How does a small helical protein get a grip on a surface that is part oily and part charged? The site here, on an SH3 domain-containing protein from Streptomyces, mixes tyrosine rings and small nonpolar side chains with acids, amides and exposed backbone. A binder has to cover the nonpolar parts while offering partners to any polar groups it takes out of water.

The target sequence is: MPTAAVAAPACTHPSHTNNSSSYGYVLVDALARRSGPSTSCDAYGYANRNAKVYFHCYVVGESIDGEPNWIWGRIEGTQQEGWFSMKYLNNRGVFTNHC

The starting design, a 69-residue minibinder, is: SRRDFRRAVRQIRSLLERGYSDKDIRLFIAQQRRQYGVSSRALVRAARRLRRAGYGKNGKPSAGRAAAQ

In silico complex, binder last:
């Protein structure tokens, strides 16, 4: 029987390293930059479509439409870091390492 | 500017269509004021109008899927 929607996982704050090996571009009009790899984590801000994001490392987090990977990254030209779902990013180059 | 306002409204529509929560919409609006100087009151009105028009109905805000995209 269908039931109520499943709640997002509790927000966690995994360790991360700045060992960038790849980057990507935002594929949607706005993509949340979050405090952790779950929709239960508050957004610090939002990246515009075509923003370039440097990928520092990844973890498995909340699955977003079948995509479980979240990256800790930085918006190019800024000091704005955070967790981004890979669902709405492409990847250029060799995909980054696990945090 | 008027261009920043129009972009922000388009972005709100996209967030709503991808199921972002009311909290996420408020955080987005606050960021638009801080970064681009766009009126929060104007964007709140636009967001309410978009919700009344049905944007977000299939991805209604819930703790689970609404805010990820």
């Amino acid at each position: 029987m269908p039931t109520a929607a499943v709640a997002a996982p509790a927000c966690t704050h995994p360790s991360h390293t700045n060992n960038s090996s790849s980057y990507g571009y935002v594929l949607v009009d706005a993509l949340a930059r979050r405090s952790g790899p779950s929709t239960s984590c508050d957004a610090y801000g939002y990246a515009n479509r075509n923003a370039k994001v440097y990928f520092h490392c990844y973890v498995v987090g909340e699955s977003i439409d079948g995509e479980p990977n979240w990256i800790w990254g930085r918006i190019e030209g800024t000091q704005q870091e955070g967790w981004f779902s890979m669902k709405y990013l492409n990847n250029r180059g060799v995909f980054t390492n696990h945090c | 500017s008027r261009r920043d306002f129009r972009r922000a409204v388009r972005q709100i529509r996209s967030l709503l269509e991808r199921g972002y929560s009311d909290k996420d919409i408020r955080l987005f609006i606050a960021q638009q004021r801080r970064q681009y100087g766009v009126s929060s009151r104007a964007l709140v009105r636009a967001a309410r109008r978009l919700r009344r028009a049905g944007y977000g109905k299939n991805g209604k805000p819930s703790a689970g899927r609404a805010a990820a995209q």

Every structure and binding effect below is computed, and nothing has been measured. Each candidate makes replacements in the parent, the best design so far. Residues belong to the binder unless marked as the target's.

What happens when L15F puts an aromatic ring on the first helix?

Prediction: The candidate is a far poorer predicted binder. L15 rests against target A30 and Y46, but with phenylalanine the binder has no reliable placement. Both side chains are hydrophobic, so the ring's size or shape is the likely problem.

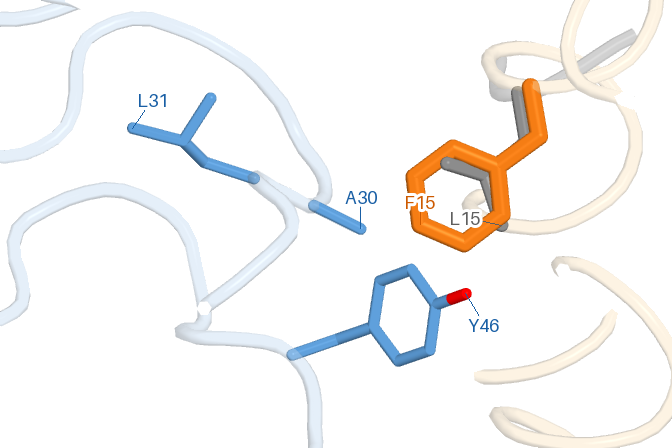
L15F beside target A30, L31 and Y46, with the old side chain in gray, the new one in orange and target residues in blue. The close-ups each come from a single predicted structure, whose polar contacts are dashed; the discussion ignores those that don't recur across predictions.

How does R10S+F28W+A68M fare?

Prediction: Predicted binding is greatly reduced. In the parent, R10 forms a salt bridge with target D29, F28 lies against target Y46, and A68 meets target T39 and I64. Removing a charge and enlarging both nonpolar side chains leaves no trustworthy complex, and no single replacement can be blamed.

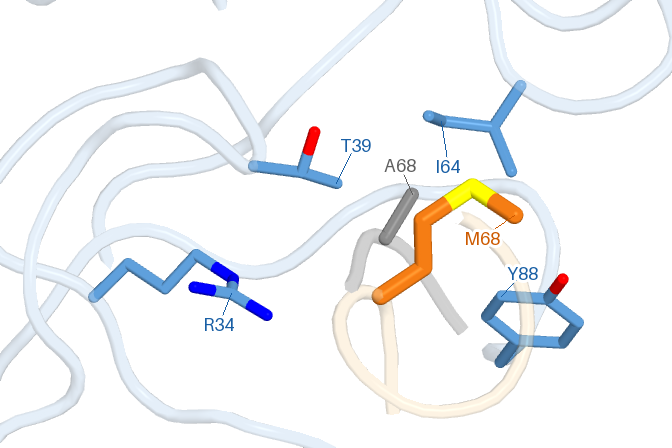
A68M with target R34, T39, I64 and Y88.

What about R10D+F28H?

Prediction: This is expected to be a much weaker binder, and its position on the target is uncertain. Aspartate would put a negative charge near target D29, while histidine would offer target Y46 a more polar ring. Either could be costly.

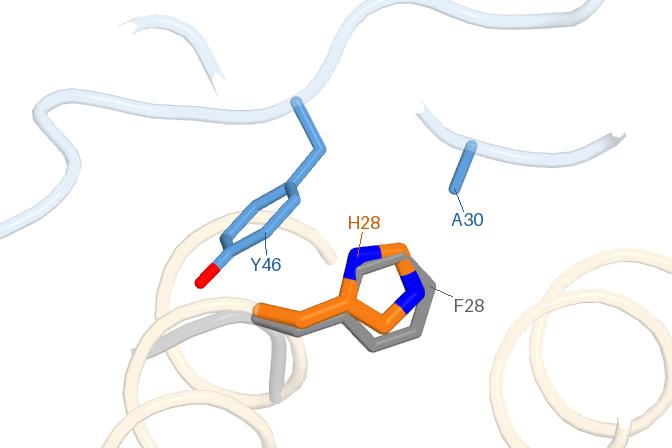
F28H near target A30 and Y46.

What does L27Y+S62E do?

Prediction: Predicted binding is much weaker. L27, on the second helix, touches target D42. Tyrosine keeps that contact, adds a hydrogen bond to it and reaches target A43. In the tail, however, E62 finds no lasting partner, A67 lets go of target R34 and T39, and A68 leaves target I64. New contacts in one place need not improve the whole.

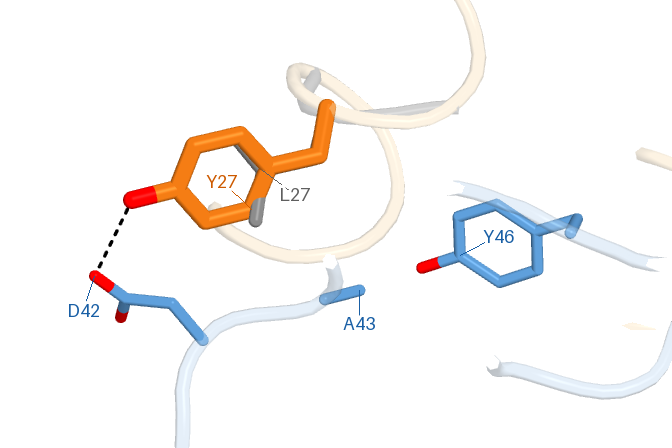
L27Y alongside target D42, A43 and Y46.

How does L27V+R65L compare with the parent?

Prediction: It is a better predicted binder and becomes the parent. Where L27 meets target D42, V27 sits against target Y46, and Q31 now leans on that tyrosine too. An aromatic neighbour plausibly suits a nonpolar side chain better than an acid does. L65 has no stable contact and the tail loses some of its hold, so valine is the likelier contributor, though it is not tested alone.

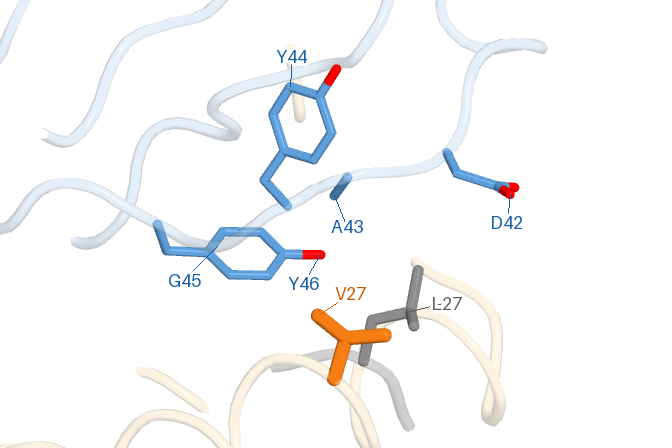
L27V beside the target stretch from D42 to Y46.

What comes of R10K+L65R+A67M?

Prediction: Predicted binding is improved. R10 only grazes target D29 in the parent, whereas K10 forms a salt bridge with it. Neither the restored R65 nor M67 holds on to the target. The charge pair may explain the gain, but the replacements cannot be separated, and all are carried forward.

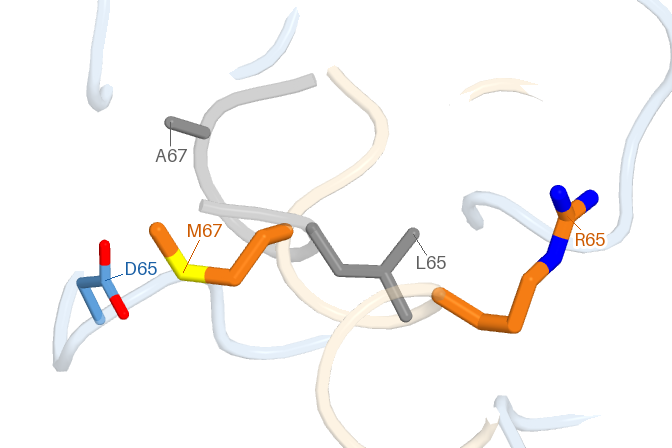
A67M and L65R with target D65.

Where does Q11Y+A68L lead?

Prediction: The result is a much poorer predicted binder, with no dependable placement. Q11 fits against target D29 and A30 and hydrogen bonds to target N48 and the backbone of target D29, an arrangement a bulky tyrosine probably cannot copy. A68 bonds to target R34 through its backbone, which leucine might also disturb.

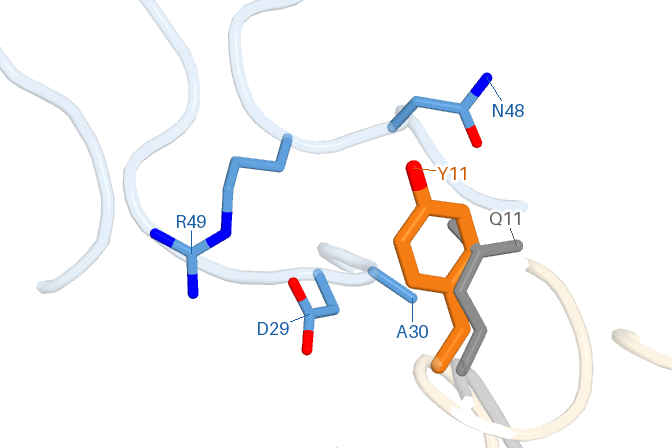
Q11Y among target D29, A30, N48 and R49.

What is the effect of F28L alone?

Prediction: Predicted binding is stronger, making this the new parent. Leucine lies against target Y46 just as phenylalanine does, and neighbouring V27 regains a contact with that ring, which has lapsed in the parent. The gain comes even though K10 loses its salt bridge to target D29 and S14 no longer rests on that residue. A smaller, still hydrophobic side chain may let the helix settle more comfortably around the tyrosine.

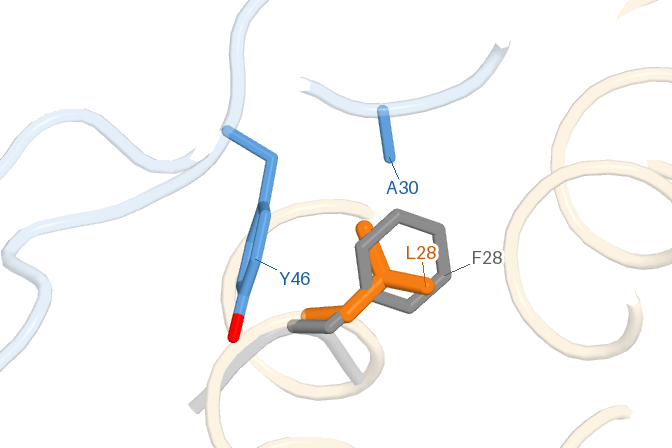
F28L next to target A30 and Y46.

How does the design respond to L15I+V27E+Q69N?

Prediction: Predicted binding is sharply reduced, and the binder shifts. I15 keeps target Y46 but loses target A30. E27 gives up target Y46 and bonds to the backbone of target A43, bringing its negative charge close to target D42. N69 loses the glutamine's contacts with target I64 and Y88. New interactions, including a salt bridge from D24 to target R34, apparently do not compensate.

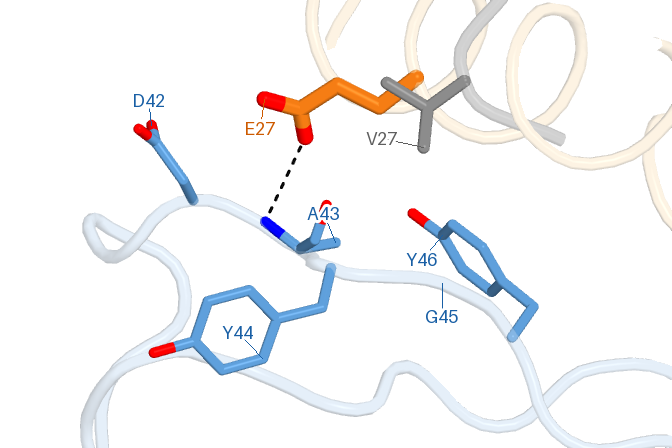
V27E with target residues D42 through Y46.

What does R7K+L28H change?

Prediction: The candidate is expected to be a far weaker binder and finds no convincing position. R7 only brushes target N48, and lysine preserves its charge. Suspicion therefore falls on histidine, which replaces a nonpolar contact with target Y46, although that remains an inference.

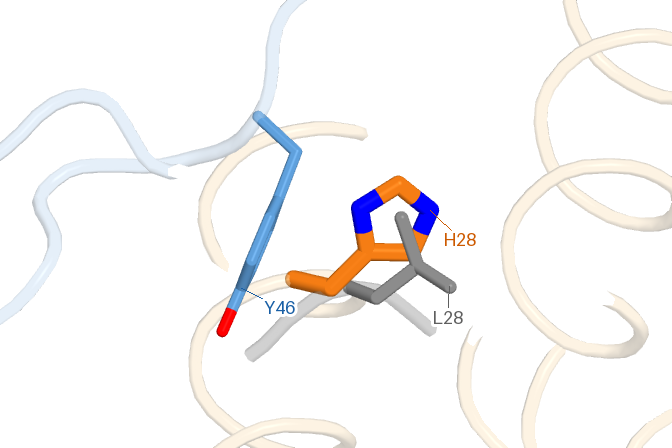
L28H and target Y46.

What follows from R18E+D24E?

Prediction: Predicted binding is essentially unchanged, so the parent stays. E18 loses the arginine's contact with target V28 and its hydrogen bond to the backbone of target A30. The longer E24 keeps a backbone hydrogen bond to target Y46 and adds a salt bridge with target R34. The binder shifts, parting L15 from target A30 and Y20 from target Y46. Gains and losses may roughly cancel.

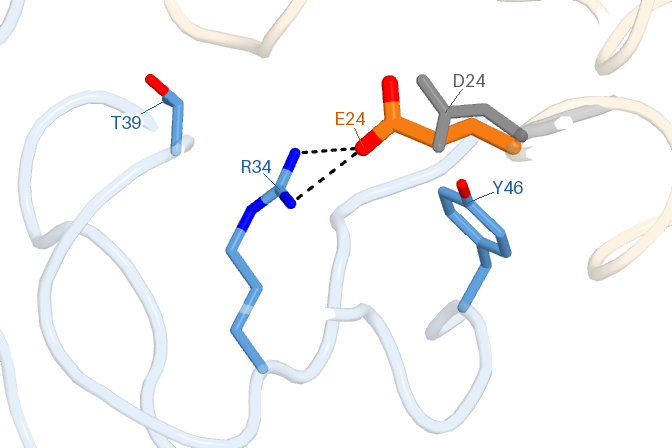
D24E with target R34, T39 and Y46.

What if Q31I swaps an amide for a hydrocarbon?

Prediction: Predicted binding is far weaker, and no reliable complex emerges. Q31 lies over target G45 and Y46 and hydrogen bonds to the tyrosine's backbone. An isoleucine side chain cannot make that bond, and its branched shape may also fit poorly.

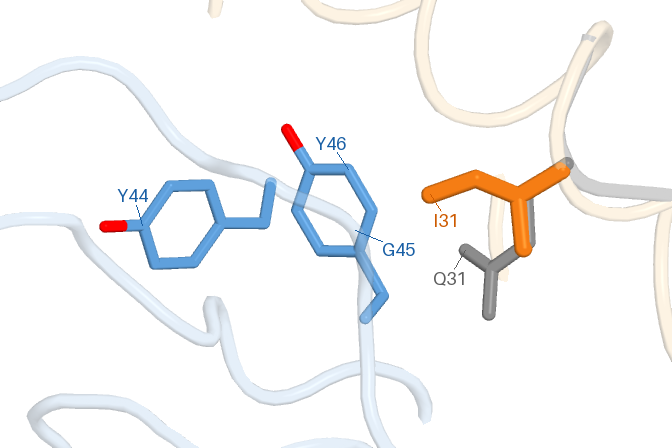
Q31I beside target Y44, G45 and Y46.

How does L28W turn out?

Prediction: It is a far poorer predicted binder. The leucine's contact with target Y46 gives way to a complex too uncertain to interpret. Since leucine also outperforms phenylalanine here, tryptophan is probably too large for the space.

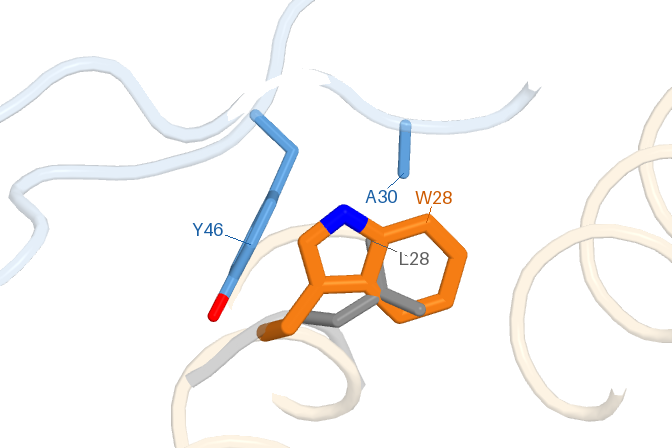
L28W near target A30 and Y46.

What is the outcome of K10P+L15D+Q69E?

Prediction: Predicted binding is greatly reduced, with no credible placement. K10 only skims target D29 in the parent, but proline tends to break helices. Aspartate would put a charge where L15 covers target A30 and Y46, and glutamate another where Q69 meets target I64 and Y88. Any of these could contribute.

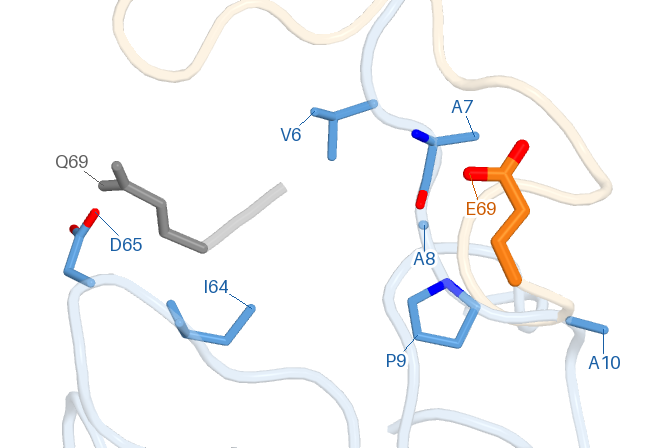
Q69E with target I64, D65 and the stretch from V6 to A10.

What happens when Q35K adds a positive charge to the second helix?

Prediction: Predicted binding is reduced. Q35 hydrogen bonds to target Q80, which lysine hardly reaches, and L15 also slips off target A30. An amide can both donate and accept hydrogen bonds, which may make it the better partner for another glutamine.

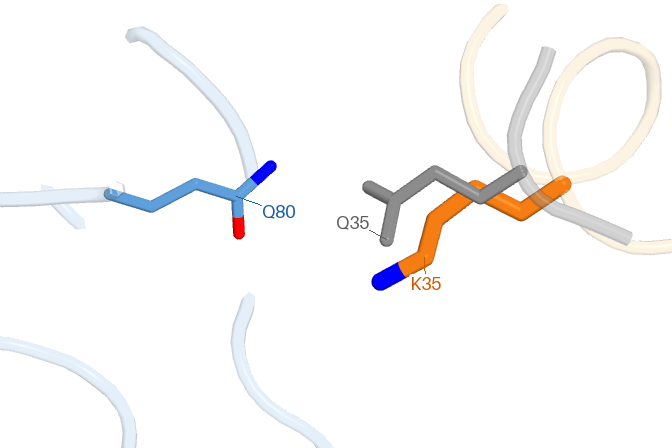
Q35K and target Q80.

How does L28A compare?

Prediction: It is expected to be a much weaker binder. Alanine still touches target Y46, but contacts elsewhere rearrange: Q11 trades target D29 for target Y46, R18 leaves target V28, and Q31 gains a hydrogen bond to target Q80. A lone methyl group probably fills too little of the space that leucine occupies.

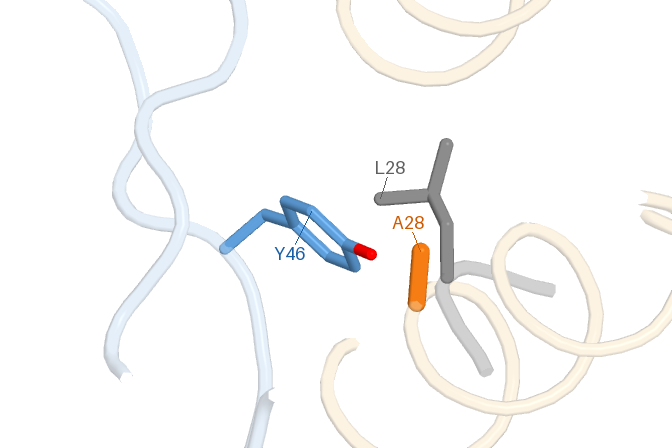
L28A beside target Y46.

What does Q11N+D24G+Y36A bring?

Prediction: Predicted binding is far weaker, and the binder sits in a different arrangement altogether. N11 loses the glutamine's hold on target D29, A30 and N48 and merely brushes target G66, E67 and P68. Where D24 bonds through its backbone to target Y46, G24 only grazes target F95, and A36 cannot keep the tyrosine's hydrogen bond to target N48. Lost polar contacts and a helix loosened by glycine may both play a part.

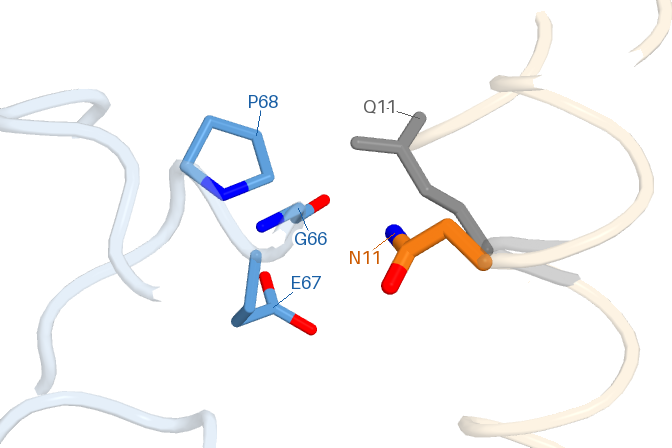
Q11N with target G66, E67 and P68.

The best design overall is the one produced by F28L. It carries R10K+L27V+F28L+A67M relative to the start and is a far better predicted binder, with a confidently modelled interface.

Its sequence is: SRRDFRRAVKQIRSLLERGYSDKDIRVLIAQQRRQYGVSSRALVRAARRLRRAGYGKNGKPSAGRAMAQ

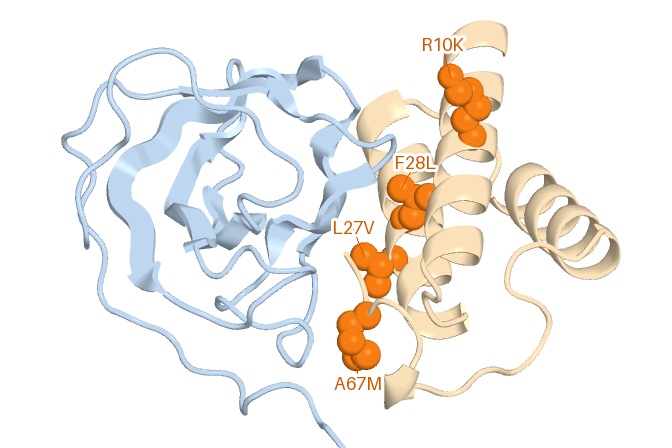
The whole final complex, with the target in pale blue, the binder in pale orange and the side chains that differ from the start as orange spheres.

The predictions favor a binder that surrounds target Y46 with well-sized hydrophobic side chains: leucine at 15 and 28 and valine at 27, with Y20 alongside. Position 28 gives the clearest lesson, since leucine does better than the larger phenylalanine and tryptophan and the smaller alanine, each in a direct comparison.

Around that core, they favor glutamines that hydrogen bond to the target: Q11 to target N48 and the backbone of target D29, Q31 to the backbone of target Y46, and Q35 to target Q80. The modelled rim also pairs R18 with target V28 and A30, K23 with target D42, Y36 with target N48, and the tail's A68 and Q69 with target R34, T39, I64 and Y88, though none of these positions is tested alone.

The things to avoid are aromatic bulk at 15 or 28, too small a side chain at 28, and giving up the amide at 31 or 35. Histidine at 28, acids at 10, 15 or 27, replacements of Q11, and proline or glycine within the helices also look unfavorable, although that evidence comes only from candidates with several replacements.